A nanobody against a bacterial DapH/DapD/GlmU-related protein

The target is a bacterial DapH/DapD/GlmU-related protein, possibly a single domain of it, and the binder is a nanobody of 117 residues.

Target sequence: MGTSERRAGNGTAKSITIGNGCWIGAKSIILGGVSVGPGSVVAAGSIVTRDVPANVLVAGVPAKIKKSLS

Starting nanobody: QVQLVESGGGLVQAGGSLRLSCAASGITIANYLLAWYRQDPGKQRALVARINGSGIVFYDDSVKGRFTISRDNAKNTVHLQMNSLKPEDTAVYYCNAIDVERLDLYWGQGTQVTVSS

Structure prediction before any mutation:
């Protein structure tokens, strides 16, 4: 399933998209194929396994939405 | 008790400048991700500028070149220098602080900025 962007890599490589104004905390891991929406903050040490909407704080392993930033 | 207290808002003519300040107590801002947001009536708060502990900054496209965020860790304050103000900059401005390791999140009470033609 996917667009041409999702078919760009041969094998298993998947891109990560980080929106404008985001902050990714130290020692965080963002899995391939995940998008982080604009203005969002990923807390230190988080593992982001699913897309993150705009303007939220996410944290944890796996990362979950903790607060709205809007 | 943690408090973020904004000051420096007010009424200014278009083309003018204001300097907003945010004084923090109960926390040491050096380890915080700091930001200014603004809110138009009936709308959600929108990110204006952000600065991390290392001094790396982000600005919304609508304010680039006109606004400057800065931090003064010795005084425990964060600032927003707003130059070349436009009526569209009229909003309540909020200081925001996040400790991305402890998940502490704080907002100030807001300061009104009104830019007249």
């Amino acid at each position: 399933m996917g667009t041409s962007e999702r078919r760009a890599g041969n094998g298993t490589a998947k891109s990560i998209t980080i929106g404008n104004g985001c902050w990714i905390g130290a020692k965080s891991i963002i899995l391939g194929g995940v998008s982080v929406g604009p203005g969002s903050v990923v807390a230190a040490g988080s593992i982001v396994t699913r897309d993150v909407p705009a303007n939220v704080l996410v944290a944890g392993v796996p990362a979950k939405i903790k607060k709205s930033l809007s | 008790q943690v408090q973020l207290v904004e000051s420096g808002g007010g009424l200014v003519q278009a083309g003018g400048s204001l300097r907003l300040s945010c004084a923090a107590s109960g926390i040491t801002i050096a380890n915080y991700l700091l930001a200014w947001y603004r809110q138009d009536p009936g709308k959600q708060r929108a990110l204006v500028a952000r600065i991390n502990g290392s001094g790396i900054v982000f600005y919304d496209d609508s304010v680039k070149g006109r606004f400057t965020i800065s931090r003064d860790n010795a005084k425990n304050t964060v600032h927003l220098q707003m130059n070349s103000l436009k009526p569209e900059d009229t909003a309540v401005y909020y200081c925001n602080a996040i400790d991305v390791e402890r998940l502490d999140l704080y907002w100030g009470q807001g300061t009104q900025v009104t830019v007249s033609s």

The site combines the target's strand residues Leu57, Ala59 and Lys66 to Ser68 with loop residues including Asn20, Gly21, Trp23, Gly39, Val41 to Ala44, Leu69 and Ser70. The nanobody meets it with its three variable loops (CDR1, CDR2 and CDR3) and part of its framework. Numbering is sequential along each chain and follows no antibody scheme.

All structures and binding effects here are computed, not measured. Each variant is made from the template, the best design so far, and compared with it. Swaps are always in the nanobody.

1. R50E, F58S, V100Y and L105V alter the starting design. In CDR2, Arg50 hydrogen-bonds to the backbone of the target's Gly21 and Gly39, and Phe58 rests on Asn20 and Gly21. In CDR3, Val100 shares a backbone hydrogen bond with the target's Ala44, and Leu105 touches Lys67 and Leu69. The variant is predicted to bind far more weakly and is dropped. It has no reliable modelled position on the target. Glutamate cannot donate arginine's hydrogen bonds, which may matter, but no swap is isolated.

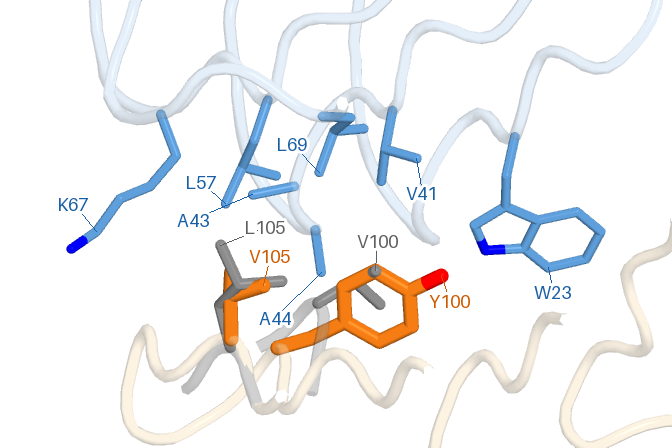
V100Y and L105V laid onto the earlier design's pose, with old side chains gray, new ones orange and target residues, including Ala44, Lys67 and Leu69, blue. Each close-up shows one of several predicted models, with close polar atoms joined by dashes; the description keeps to bonds found in a majority of the models.

2. F58Y, V100L and E101I replace the ring over the target's Asn20 and Gly21, the backbone partner of its Ala44, and a glutamate that only grazes Ala44. This variant is predicted to bind more tightly and becomes the template. All three positions keep their contacts. Elsewhere, the binder's Ile56 gains the target's Trp23, while Arg50 loses its bond to Gly39. More nonpolar surface beside a nonpolar patch may help, though the contacts do not show which swap is responsible.

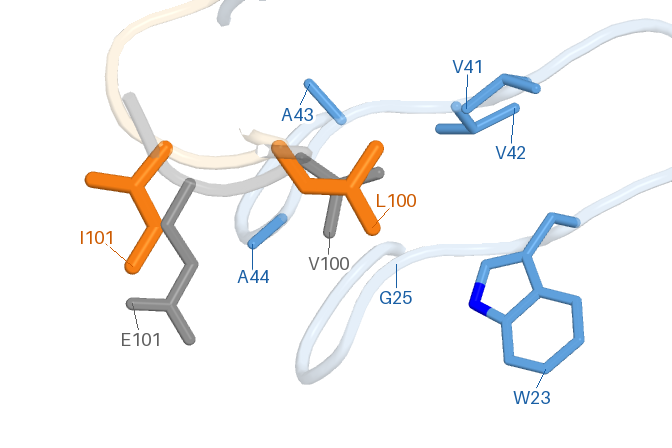
V100L and E101I near the target's Val41, Ala43 and Ala44.

3. N52Y and I56R change two CDR2 neighbours of the target's Trp23, while L100F and L103Q change the CDR3 residues at its Ala44 and Ala59. The result is a much poorer predicted binder, so the template stays. No dependable complex emerges. Arginine and glutamine bring polar groups to nonpolar contacts and the new rings add bulk, any of which could be costly.

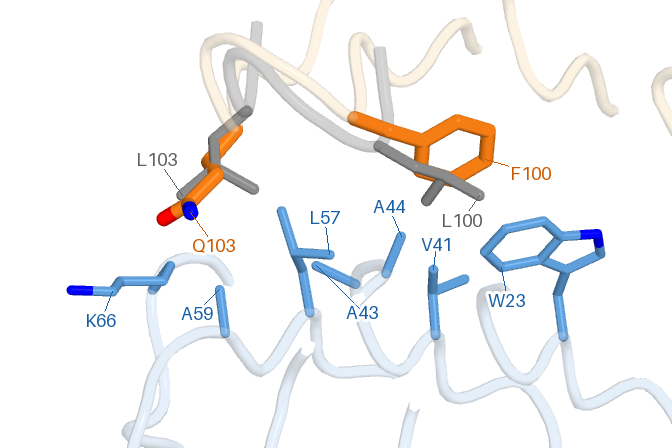
L100F and L103Q with the target's Ala44, Leu57 and Ala59.

4. N52Q, Y58R, I101V and L103I come together. Asn52 touches the target's Trp23, Tyr58 covers Asn20 and Gly21, Ile101 brushes Ala44, and Leu103 meets Ala59. The set is predicted to weaken binding greatly and is discarded. Its placement is uncertain. Trading a flat ring for a flexible, charged chain at 58 is the most drastic change, but the milder swaps cannot be cleared.

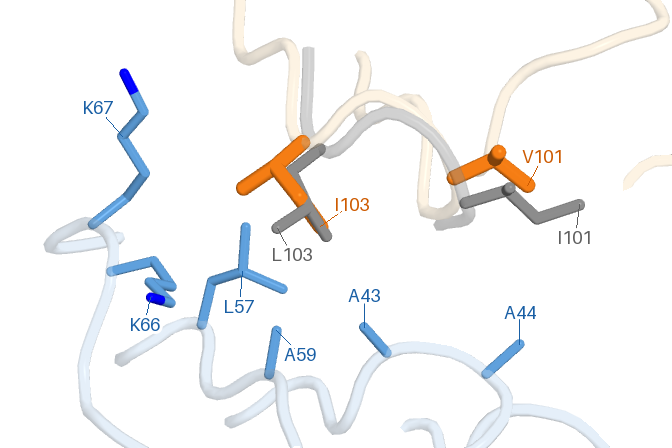
L103I and I101V with the target's Ala44, Leu57 and Ala59.

5. L33N replaces a CDR1 leucine lying against the target's Trp23 and Val41. With it come R50H, where arginine bonds to Gly21 and touches Trp23, and Y58H, over Asn20 and Gly21. The variant is predicted to bind much more weakly, leaving the template unchanged. The model finds no convincing arrangement. Asparagine probably suits the greasy patch poorly, and histidine may be too short to reach the backbone as arginine does.

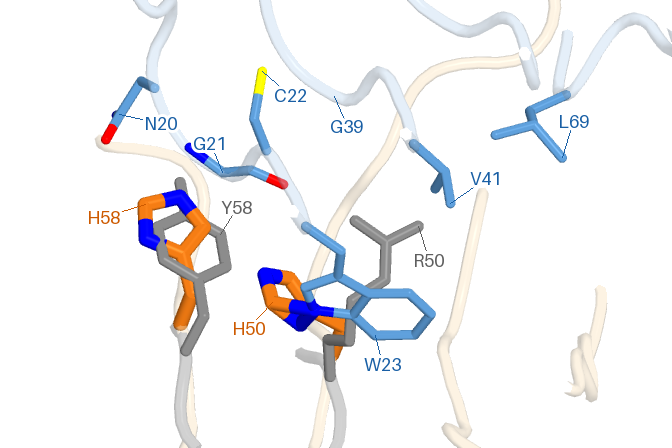
R50H and Y58H near the target's Asn20, Gly21 and Trp23.

6. L33W alone puts a large aromatic side chain where leucine meets the target's Trp23 and Val41. It is predicted to weaken binding sharply and is not kept. The nanobody no longer has a trustworthy pose, and here one swap is responsible. Tryptophan is hydrophobic too, so the likely problem is fit: this spot seems to want something of leucine's size and shape.

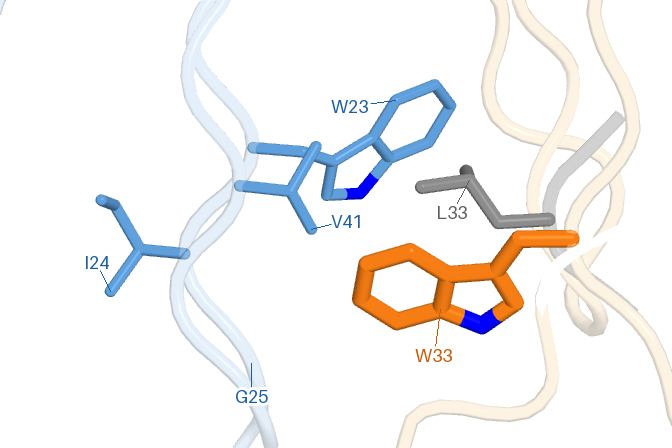
L33W beside the target's Trp23 and Val41.

7. L103V shortens, by one carbon, the CDR3 side chain that touches the target's Ala59. This is a far better predicted binder and becomes the template. Val103 keeps Ala59 and adds the target's Leu57 and Lys66, while the binder's Ile98 gains Val41. The compact side chain probably lets the loop settle closer to the strands, which shows how a smaller residue can touch more of a target.

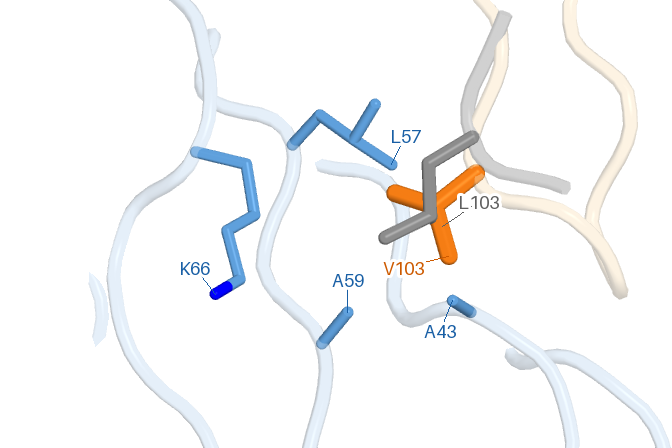
L103V among the target's Ala43, Leu57, Ala59 and Lys66.

8. L33M, Y58M and L100M place methionine at the contacts with the target's Trp23 and Val41, with Asn20 and Gly21, and with Ala44, respectively. The variant is predicted to bind far more weakly and is set aside. Met33 keeps leucine's partners, Met58 trades Asn20 for Trp23, and Met100 retains the backbone bond while adding Val41 and Ala43. However, the binder's Leu47 loses Gly21 and its Ile98 loses Leu69. The flexible chains may gain local contacts at the expense of the overall fit.

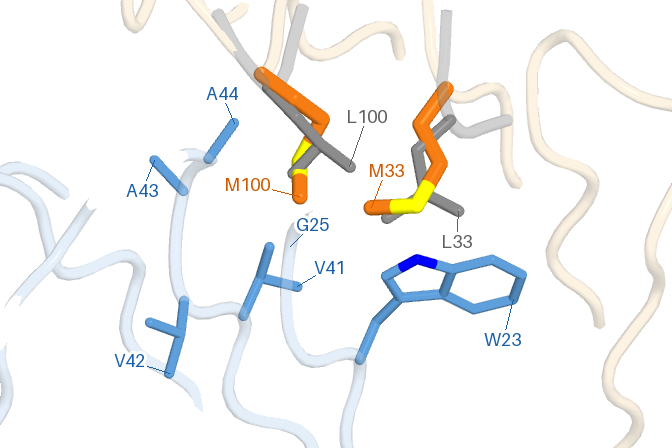
L100M and L33M with the target's Trp23, Val41, Ala43 and Ala44.

9. D104E lengthens an acidic CDR3 residue that has no lasting contact with the target. Predicted binding is essentially unchanged, and the template keeps Asp104. Glutamate makes no steady contact either, so preserving the charge away from the interface apparently matters little.

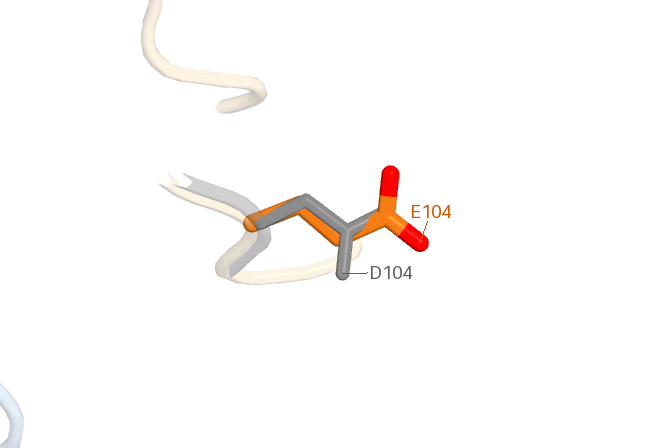
D104E, with no target residue close enough to draw.

10. G53S adds a small side chain to a CDR2 glycine that does not consistently touch the target. The variant is predicted to bind about as tightly as the template, which retains Gly53. Serine also stays clear of the target, and the loop seems to have room for it.

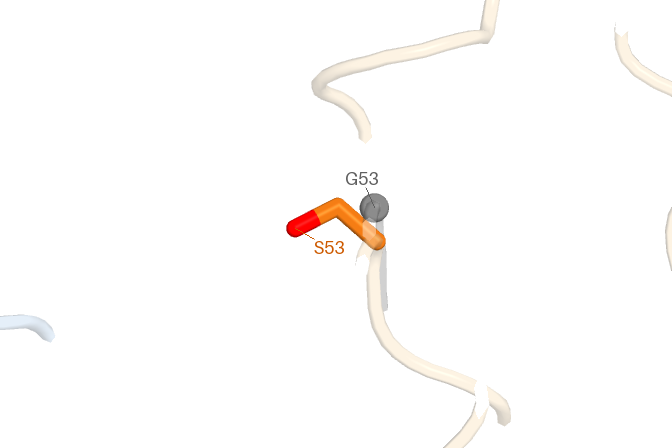
G53S, with no target residue near enough to show.

11. I56Y, Y58L and I98L reshape three contacts. Ile56 leans on the target's Trp23, Tyr58 on Asn20 and Gly21, and Ile98, in CDR3, spans Val41, Leu57 and Leu69. Together they are predicted to weaken binding substantially, and none is retained. Tyr56 still meets Trp23, but Leu58 loses Asn20 and Leu98 loses Leu69. Those losses suggest that a broad ring at 58 and isoleucine's branching at 98 cover the surface better, although neither is tested alone.

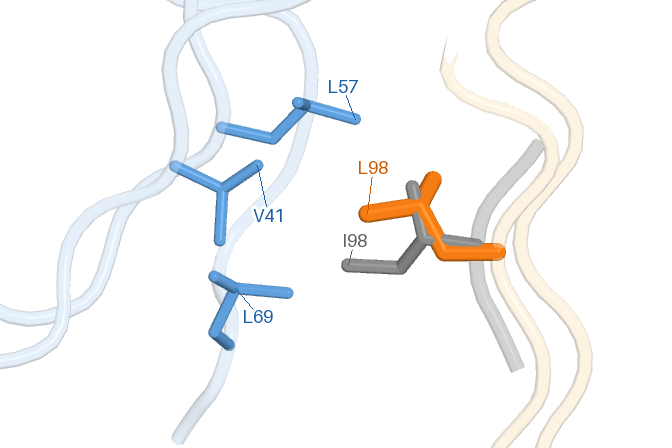
I98L with the target's Val41, Leu57 and Leu69.

12. L33M and R50Y change the binder's contacts around the target's Trp23, Val41 and Gly21. They come with I98E, facing Val41, Leu57 and Leu69, and V103T, facing Leu57, Ala59 and Lys66. This variant is a far poorer predicted binder and is dropped. It cannot be placed reliably. Burying glutamate among hydrocarbon side chains is a plausible cause, as is giving up arginine's bond to Gly21.

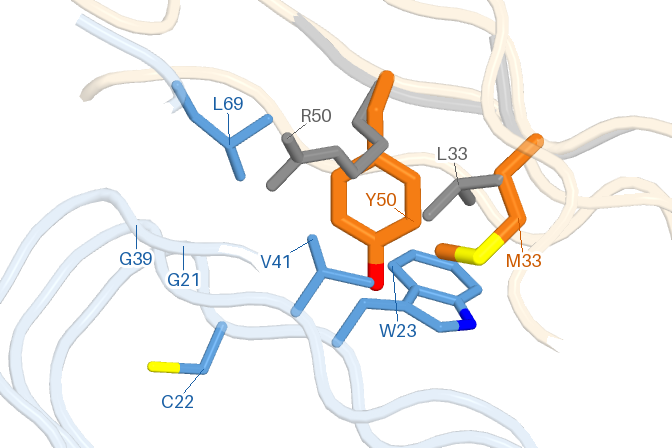
R50Y and L33M laid onto the earlier design's pose near the target's Gly21, Trp23 and Val41.

13. I56M and Y58R replace the residues at the target's Trp23 and at Asn20 and Gly21, while L100F and L105F replace the leucines at Ala44 and at Lys67 and Leu69. The combination is predicted to bind much more weakly, so the template stands. No clear pose is found. Y58R and L100F have each appeared in an earlier losing variant, which raises suspicion without isolating either.

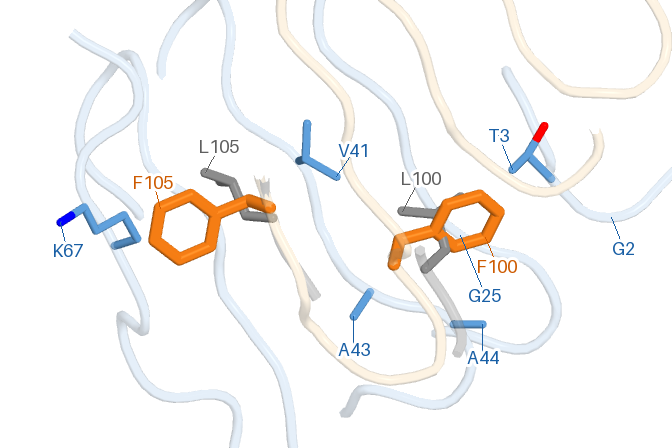
L100F and L105F near the target's Val41, Ala44 and Lys67.

14. L33R, N52P and L100T alter one residue in each CDR. Leu33 touches the target's Trp23 and Val41, Asn52 touches Trp23, and Leu100 bonds to the backbone of Ala44. These swaps are predicted to weaken binding severely and are left behind. The geometry of the complex is unresolved. Arginine brings charge to a nonpolar contact, and proline may distort CDR2.

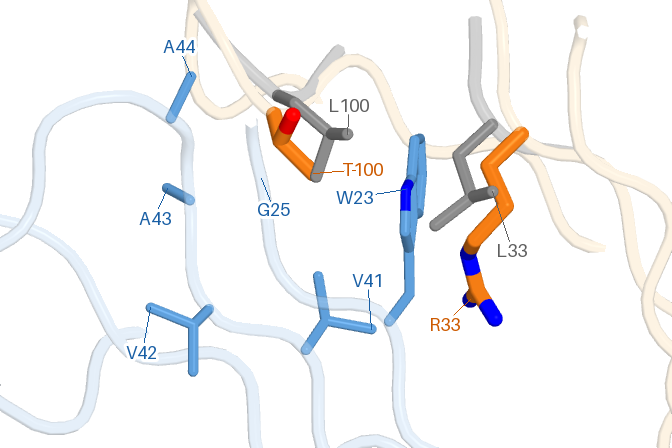
L100T and L33R with the target's Trp23, Val41 and Ala44.

15. I56L and I98L exchange isoleucine for its isomer at the target's Trp23 and at Val41, Leu57 and Leu69. L105K accompanies them, where leucine touches Lys67 and Leu69. The outcome is a much poorer predicted binder, and the template is kept. Leu56 holds Trp23 and the binder's Leu100 gains Val41, but Leu98 loses Leu57. Lys105 keeps Lys67 and hydrogen-bonds to the backbone of Ser68, yet gives up Leu69. The new bond apparently cannot offset the lost packing, and a positive charge beside Lys67 may also hurt.

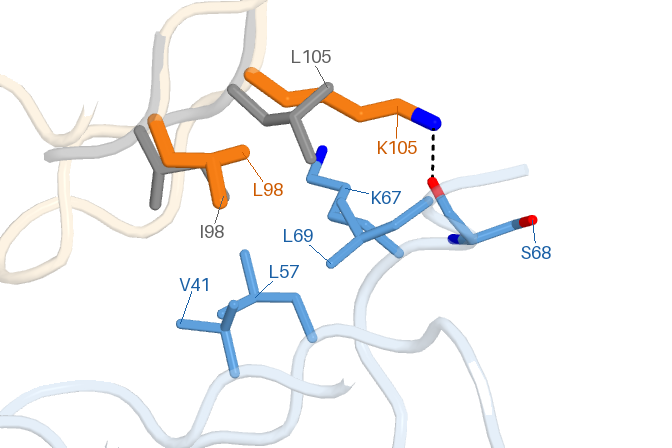
I98L and L105K with the target's Leu57, Lys67, Ser68 and Leu69.

16. L33D, Y58L and L105Y change the residues facing the target's Trp23 and Val41, Asn20 and Gly21, and Lys67 and Leu69, respectively. The variant is predicted to bind far more weakly and is discarded. No credible binding mode appears. Aspartate would have to shed water to sit against a nonpolar patch, a likely penalty, though the other swaps may contribute.

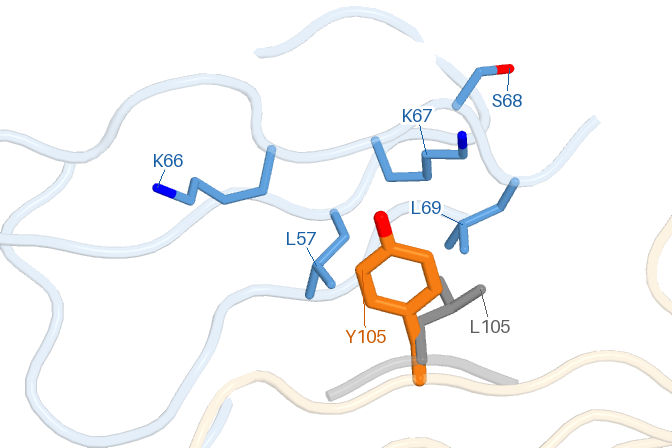
L105Y near the target's Lys67, Ser68 and Leu69.

17. T28S and Y32L in CDR1 join N52S and G55L in CDR2. Of the old residues, only Asn52 steadily touches the target, at Trp23. This variant is predicted to bind more tightly and becomes the template. Ser52 keeps Trp23, the other three still make no steady contact, and the binder's Val103 gains the target's Ala43. A smaller residue at 52 or a shift in loop shape may improve the seating, but the contacts do not settle the cause.

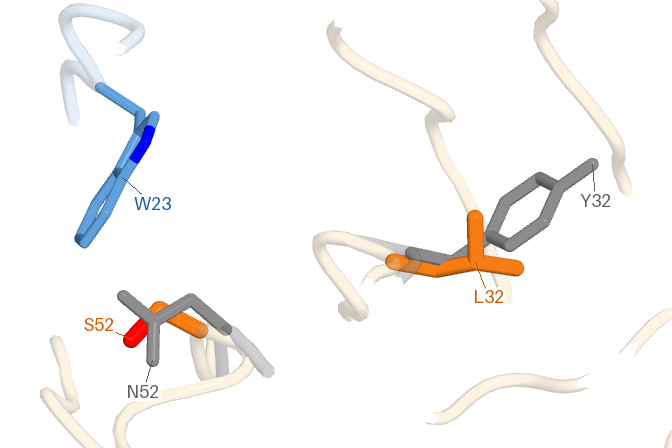
N52S and Y32L with the target's Trp23.

Variant 17 is the best design overall, with a confidently modelled interface, and is predicted to bind far more tightly than the start. It carries T28S, Y32L, N52S, G55L, F58Y, V100L, E101I and L103V.

Final nanobody: QVQLVESGGGLVQAGGSLRLSCAASGISIANLLLAWYRQDPGKQRALVARISGSLIVYYDDSVKGRFTISRDNAKNTVHLQMNSLKPEDTAVYYCNAIDLIRVDLYWGQGTQVTVSS

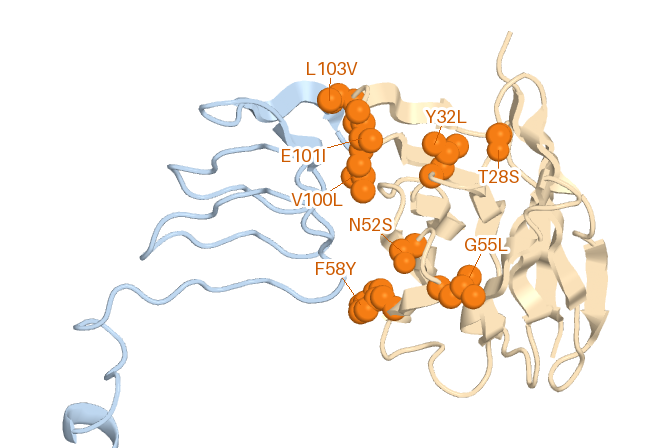
The final complex, with the target pale blue, the binder pale orange and side chains that differ from the start as orange spheres.

The predictions favor closely fitted, mostly nonpolar side chains on this target. Around its Trp23 and Val41, they favor the binder's Leu33 and Ile56, with a small residue such as serine at 52. Its Asn20 and Gly21 suit a phenylalanine or tyrosine ring at 58, with Arg50 donating a hydrogen bond to the Gly21 backbone.

In CDR3, they favor Ile98 across the target's Val41, Leu57 and Leu69, an aliphatic residue at 100 whose backbone bonds to Ala44, and Leu105 against Lys67 and Leu69. Compact valine at 103, facing Leu57, Ala59 and Lys66, is the one gain traced to a single swap. The framework, never varied, adds Tyr37 and Trp107 at the target's Leu69, Gln44 and Arg45 at Ser70, and Leu47 at Gly21.

The clearest thing to avoid is tryptophan at 33. The predictions also lean against charged or polar residues at 33, 98 and 103, extra rings at 100 and 105, and replacing Arg50 or the ring at 58, though that evidence comes from combined swaps. Modest changes at 53 and 104 are predicted to make little difference.